# Side-chain swaps in a minibinder against a Colwellia nucleotide-binding protein

Target, a nucleotide-binding protein from an unclassified Colwellia (possibly a single domain): MESKPRIFIGSSSDSIDIANACNVALDYSAEVSVWPNIFDKAGTDTLSSLMTKADNVDYALFVFSPDDVVTMRGKNQPTVRDNVLFELGLFIGSLGKERCFILKPRNTELYIASDLAGINTLGFDINRSDTNLDCAVNAACIKIATQMKQQGAFTKSFATDKVLSPKVSKS

Starting minibinder, 69 residues: MTELEYYIIQLRIDIARTQRYANKYQKEANATDSPEDKAKYRRWKNYALRYRAILLEELKKALEKLAAQ

Computed backbone of the complex, before any changes:
Amino acid sequence: MESKPRIFIGSSSDSIDIANACNVALDYSAEVSVWPNIFDKAGTDTLSSLMTKADNVDYALFVFSPDDVVTMRGKNQPTVRDNVLFELGLFIGSLGKERCFILKPRNTELYIASDLAGINTLGFDINRSDTNLDCAVNAACIKIATQMKQQGAFTKSFATDKVLSPKVSKS
Amino acid sequence: MTELEYYIIQLRIDIARTQRYANKYQKEANATDSPEDKAKYRRWKNYALRYRAILLEELKKALEKLAAQ
Repeated sequence: MESKPRIFIGSSSDSIDIANACNVALDYSAEVSVWPNIFDKAGTDTLSSLMTKADNVDYALFVFSPDDVVTMRGKNQPTVRDNVLFELGLFIGSLGKERCFILKPRNTELYIASDLAGINTLGFDINRSDTNLDCAVNAACIKIATQMKQQGAFTKSFATDKVLSPKVSKS
Repeated sequence: MTELEYYIIQLRIDIARTQRYANKYQKEANATDSPEDKAKYRRWKNYALRYRAILLEELKKALEKLAAQ
């Protein structure tokens, strides 16, 4: 592959170790940028930094721990839920559904994925007896790497290359 | 209230939020003389509007499901 795709990995404070395992698994397939605590920093003032990042990557992976799943399903933290949904949605608006991935514990539901049914949602085995996160995420990361290889990176010609009509525009 | 009804409320909240950010980025595009910044803010406005379109489609599906119950 002549150019490696760029992938953003967003995590909470609770999911950072999972995100780091994905970074290791994807290192030879993509230029990986891990952004911790994106779900923990509420408010509009950080949104410009995330939008700048969305302009500069080809793919996004959002990683949820079991505690993150509880937060997203619960009604006790509506501000946290609202920020997670909005940040996820902006990356989908920027990259398209096919370039965004969710990684969550197997056999859980976030109750946001159904409204974004075109997003690639992948599971990992949080319940391994050896607690080995690298092994836990490997199957999901192989699928992500395969899709990145098939779809490739955006061209660097224009900022509008992030639009979902790549065969129409010229550099 | 039912889980479906709660989902519909959340979709409406998220739709309203996407419109507020689209409006914000339009104001920022209007306020700058930099062609590069205008293009950036218009692009960011479009990201918010694309997400809004997705949420509107999901709202339609959810309302159809509610009506079928």

The binder's two helices lay across a largely helical site. Helix 1 reached target L47, N83 and F86, while helix 2 ran past target M51, D55, G89 and G93. All structures and outcomes here are predictions, with no experimental measurements behind them.

## 1. E57R

E57R, on helix 2, strongly outperformed the starting design in silico. The glutamate had no stable partner, whereas the arginine formed a salt bridge with D115 in a target loop. The binder shifted, and its D14, Y21 and K24 gained packing against target F86, L90 and L47, respectively. Pairing opposite charges probably helped seat both helices. This design became the current lead.

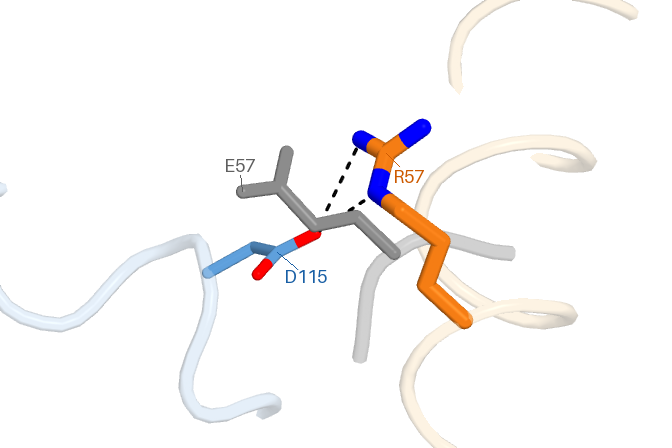
E57R beside target D115, with the old side chain in gray, the new one in orange and target residues in blue. The close-ups each come from a single predicted structure, whose polar contacts are dashed; the discussion ignores those that don't recur across predictions.

## 2. I54Y

The calculation strongly disfavored I54Y. The helix 2 isoleucine had rested against target L116, but the tyrosine only grazed L116 and A117. The binder moved and, despite new contacts elsewhere, gave up the helix 1 packing gained with R57. The larger ring may not have fitted the space beside the loop.

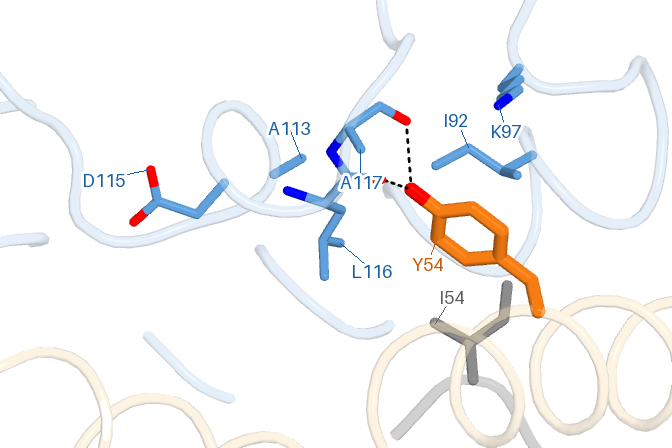
I54Y with target I92, K97, A113, D115, L116 and A117.

## 3. E58Q

E58Q was predicted to be highly deleterious. On helix 2, E58 had packed against target A113 and hydrogen-bonded to S114, including its backbone. Glutamine merely brushed target D115 and L116, and the binder shifted, losing contacts with target L47 and L90. Though similar in size, the amide apparently could not reproduce the carboxylate's hold on the loop.

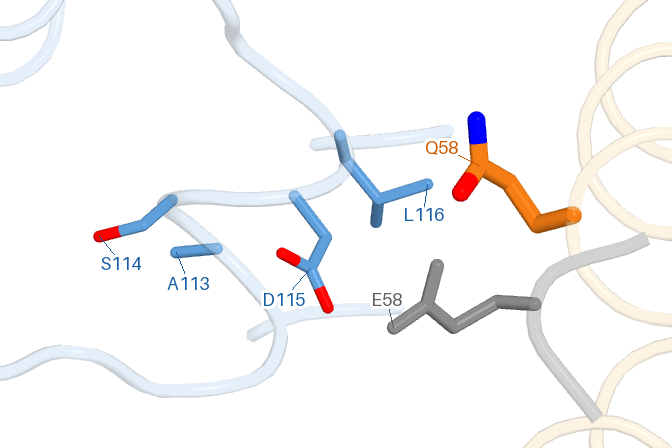
E58Q with target A113, S114, D115 and L116.

## 4. E58S

E58S was favored by the calculation. Serine kept the glutamate's contact with target A113 and hydrogen-bonded to the backbone of both S114 and D115. Binder Y7 also gained packing on A113 and a hydrogen bond to the S114 backbone. Taken with the glutamine result, this suggested that engaging the loop backbone mattered more than charge. The current lead now carried E57R/E58S.

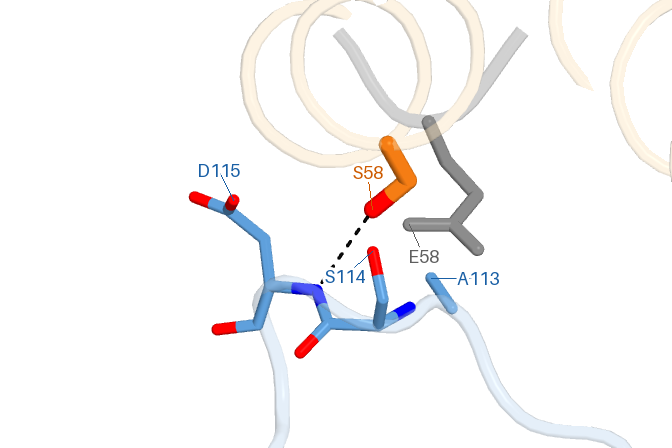
E58S with target A113, S114 and D115.

## 5. D14F

D14F, on helix 1, underperformed by a wide margin in silico. Aspartate had touched target F86, and phenylalanine extended that contact to D82 and A113. However, binder Y7 and Y25 lost backbone hydrogen bonds to the target, and binder K24 left target L47. The added bulk seemed to disturb contacts all along the helix.

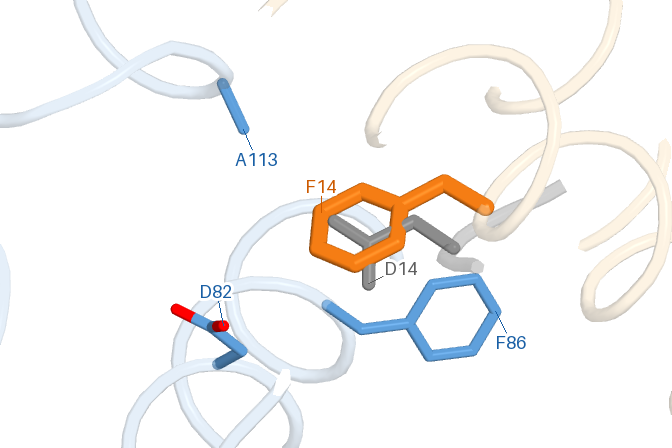
D14F with target D82, F86 and A113.

## 6. E3K

E3K was predicted to be neutral, and the current lead stood. Near the start of helix 1, the glutamate had sat close to the like-charged target E109. Lysine removed that pairing but only skimmed target Y111, so any repulsion had probably been minor.

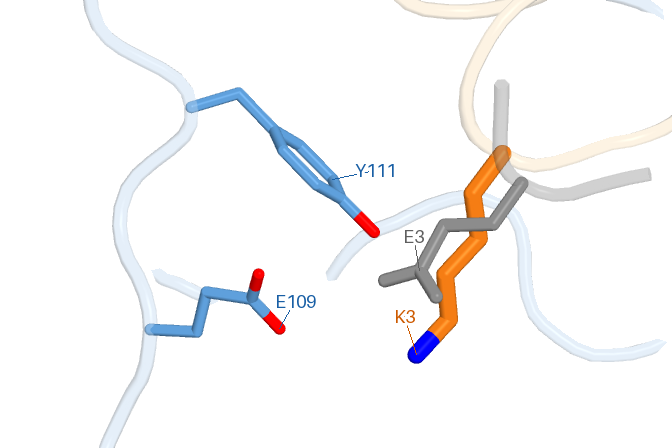
E3K with target E109 and Y111.

## 7. R57E

The reversion R57E was heavily disfavored by the calculation. Arginine's packing and salt bridge with target D115 disappeared, and glutamate found no lasting partner. The binder shifted, again shedding the contacts of its D14, Y21 and K24. Even with S58 present, the favored pose appeared to depend on R57.

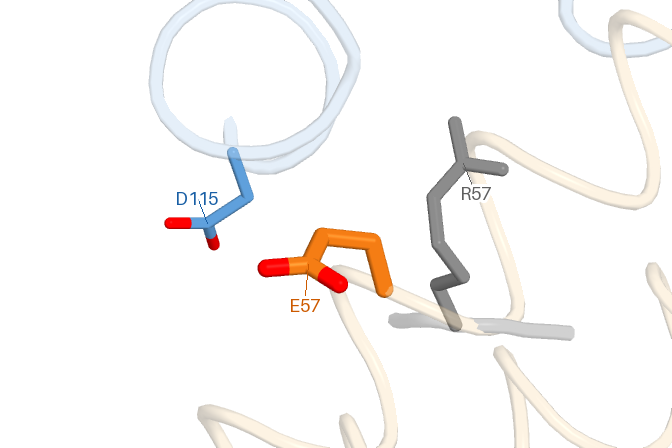
R57E with target D115.

## 8. A48I

A48I, on helix 2, made no appreciable difference in silico and was not kept. Alanine and isoleucine both made only marginal contact with target L90, and binder Y21 lost its packing on that leucine. The extra hydrophobic bulk apparently found nothing useful to fill.

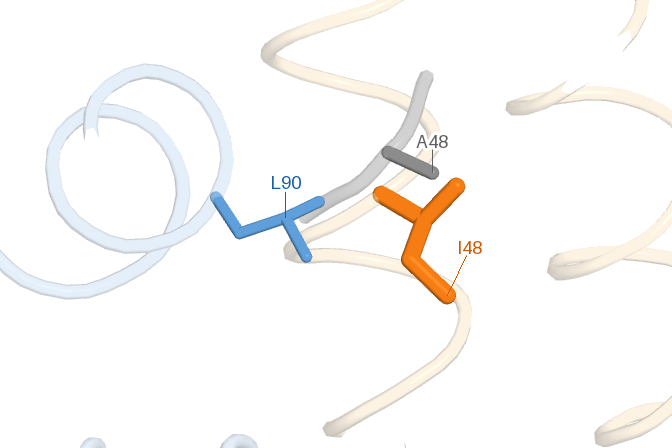
A48I with target L90.

## 9. R17L

The calculation was indifferent to R17L, leaving the current lead unchanged. The helix 1 arginine had hydrogen-bonded to target N83 and lain against F86. Leucine kept only the F86 contact, while binder E3 gained a salt bridge with target R73. The N83 bond therefore looked dispensable, although the new bridge may have offset its loss.

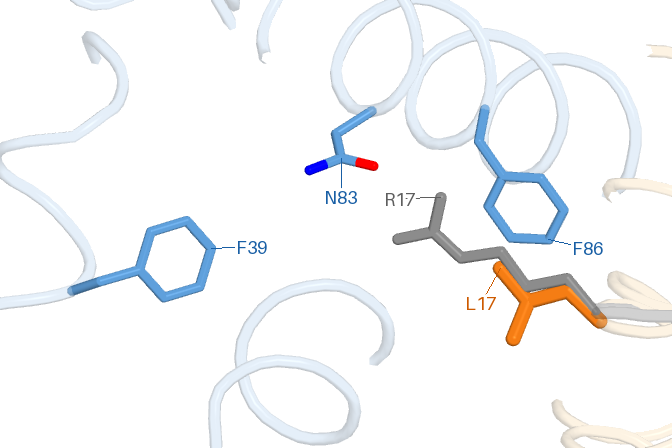
R17L with target F39, N83 and F86.

## 10. W44Y

W44Y was predicted to be markedly deleterious. The helix 2 tryptophan had covered target S48, M51 and T52 and hydrogen-bonded to D55. Tyrosine retained M51 and the D55 bond but no longer reached S48 or T52. The same E3 salt bridge appeared without rescuing the design. The indole's broad face was probably what tyrosine could not replace.

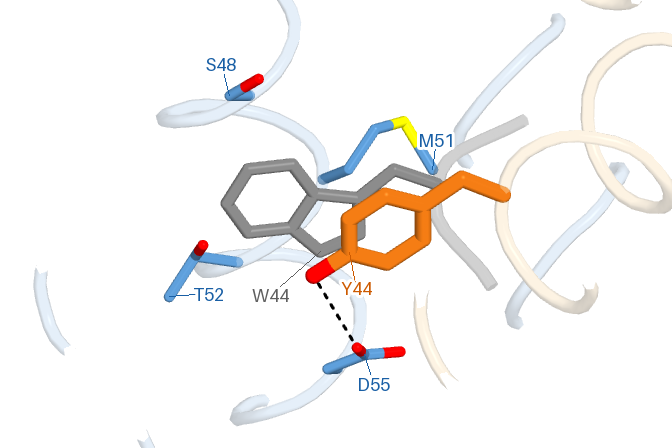
W44Y with target S48, M51, T52 and D55.

## 11. R43E

R43E severely underperformed in silico. On helix 2, arginine had formed a salt bridge with target D55 and leaned on F158. The variant could not be placed reliably, so its contacts were unknown. A negative charge facing D55 would plausibly turn attraction into repulsion.

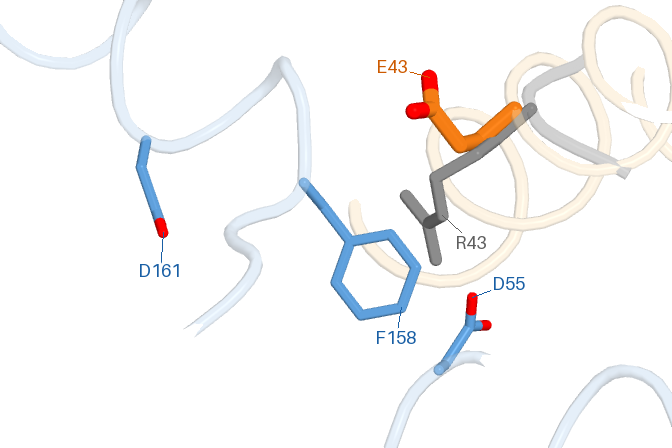
R43E with target D55, F158 and D161.

## 12. T18N

The calculation strongly disfavored T18N, on helix 1. Threonine had packed against target F86, whereas asparagine held no consistent contact. Binder D14 and Y51 also lost F86, and binder R17 lost its bond to target N83. A polar amide likely suited this aromatic surface poorly, unsettling the surrounding side chains.

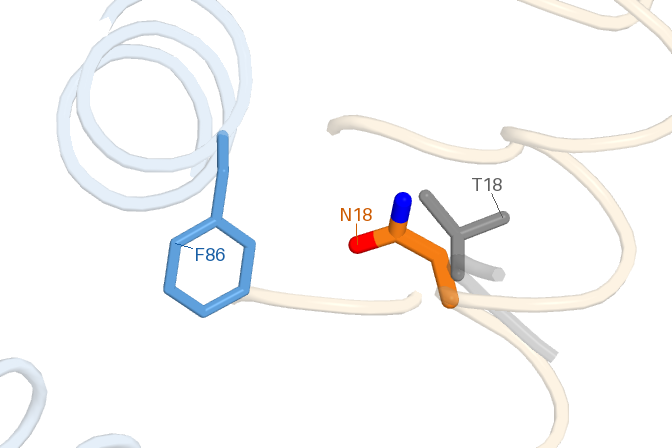
T18N with target F86.

## 13. E3G

E3G was neutral in the prediction and was not carried forward. Glycine removed the negative charge near target E109 and made no regular contact of its own. With glutamate, lysine and glycine performing alike, binder position 3 seemed to contribute little.

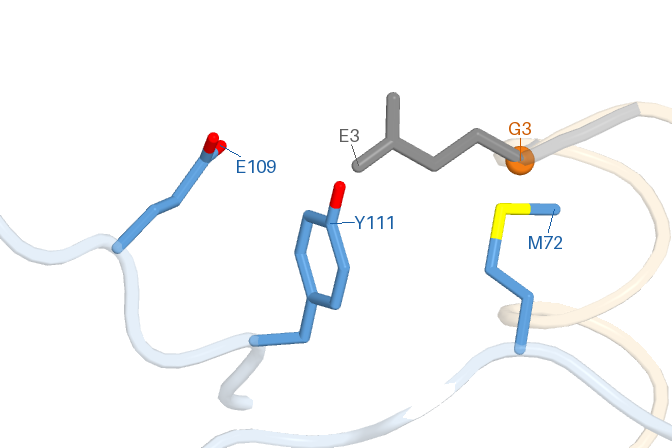
E3G with target M72, E109 and Y111.

## 14. Y47L

Y47L was predicted to be severely deleterious. The helix 2 tyrosine had spanned target M51, G93 and S94 while hydrogen-bonding to D55. With leucine, the modelled complex was too uncertain to interpret. Leucine lacks both the flat ring and the hydroxyl, and this swap could not separate their contributions.

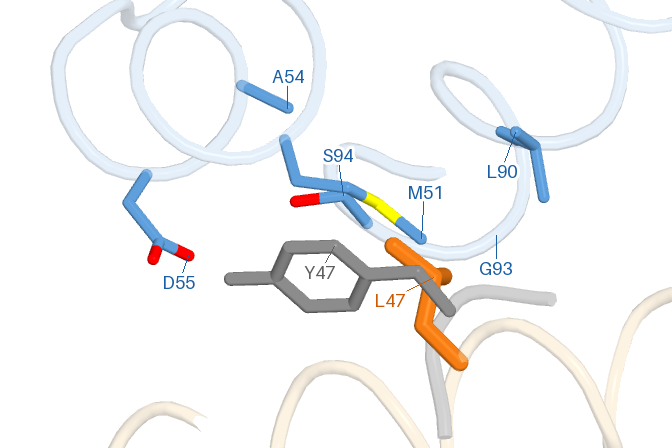
Y47L with target M51, A54, D55, L90, G93 and S94.

## 15. Y51L

Y51L, also on helix 2, greatly underperformed the current lead in silico. Leucine kept tyrosine's contacts with target F86 and G89 and added L90. Yet binder Y21 lost L90, and binder Y25 lost its hydrogen bonds to target S48. A flat ring may fit better over glycine, which leaves the helix backbone exposed, though the local contacts alone did not explain the drop.

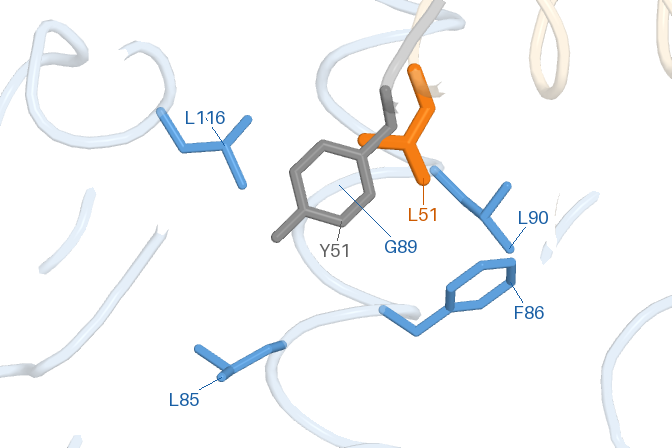
Y51L with target L85, F86, G89, L90 and L116.

## 16. Y21L

Y21L was disfavored by the calculation. Like the helix 1 tyrosine, leucine touched target L47, F86 and L90. Despite gains elsewhere, binder K24 and Y25 came away from L47, and Y25 lost its bond to the target S48 backbone. The ring perhaps helped position its neighbors.

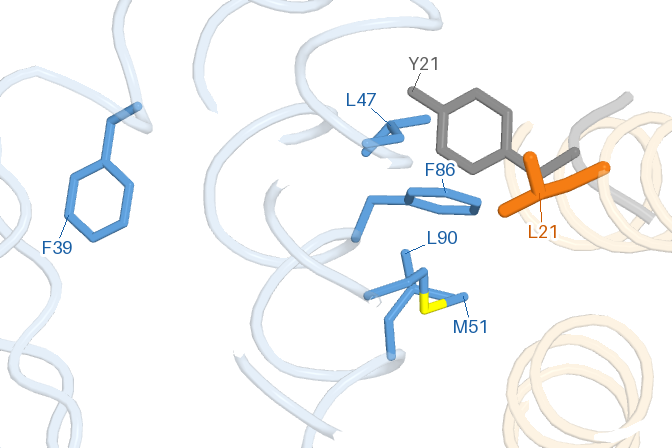
Y21L with target F39, L47, M51, F86 and L90.

## 17. T18S

T18S was predicted to be deleterious, though less so than T18N. Serine preserved threonine's contact with target F86, and binder L11 newly reached target A113. The contacts showed no obvious loss, but threonine's methyl group plausibly gave closer packing than either replacement could.

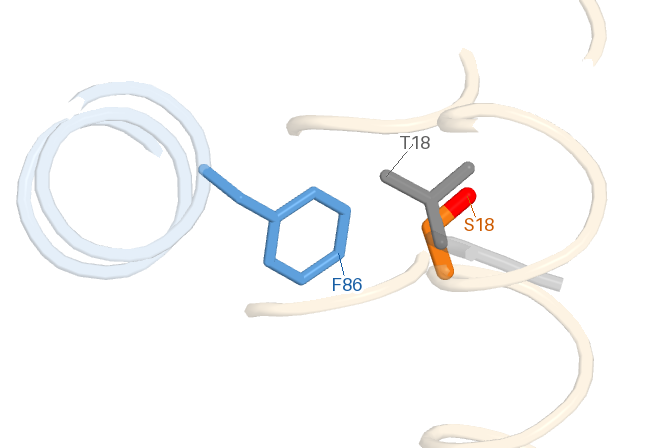
T18S with target F86.

## Final design

The best design overall was E57R/E58S, from design 4. It far outperformed the starting binder in silico, and its interface was predicted with confidence.

Final sequence: MTELEYYIIQLRIDIARTQRYANKYQKEANATDSPEDKAKYRRWKNYALRYRAILLRSLKKALEKLAAQ

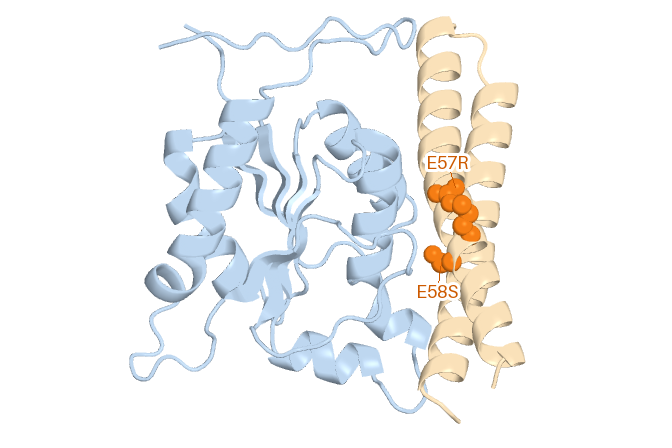
The final complex, with the target in pale blue, the binder in pale orange and side chains that differ from the start as orange spheres.

## What the predictions favor

At the target's A113–L116 loop, the predictions favor arginine at binder position 57 to pair with D115, serine at 58 to bond with the backbone, and isoleucine at 54 against L116. Glutamate at 57, glutamine at 58 and tyrosine at 54 are best avoided.

Around target M51 and D55, they favor a positive charge at binder position 43 and large, hydrogen-bonding aromatics in W44 and Y47. Reversing that charge or shrinking either side chain carried a large computed penalty.

On the target's L47, F86, G89 and L90 surface, they favor tyrosine over leucine at binder positions 21 and 51, threonine over serine or asparagine at 18, and the small aspartate over phenylalanine at 14. Binder positions 3, 17 and 48 tolerated the swaps tried. Elsewhere, extra local contact was no gain in the calculation when it came with losses along the rest of the interface.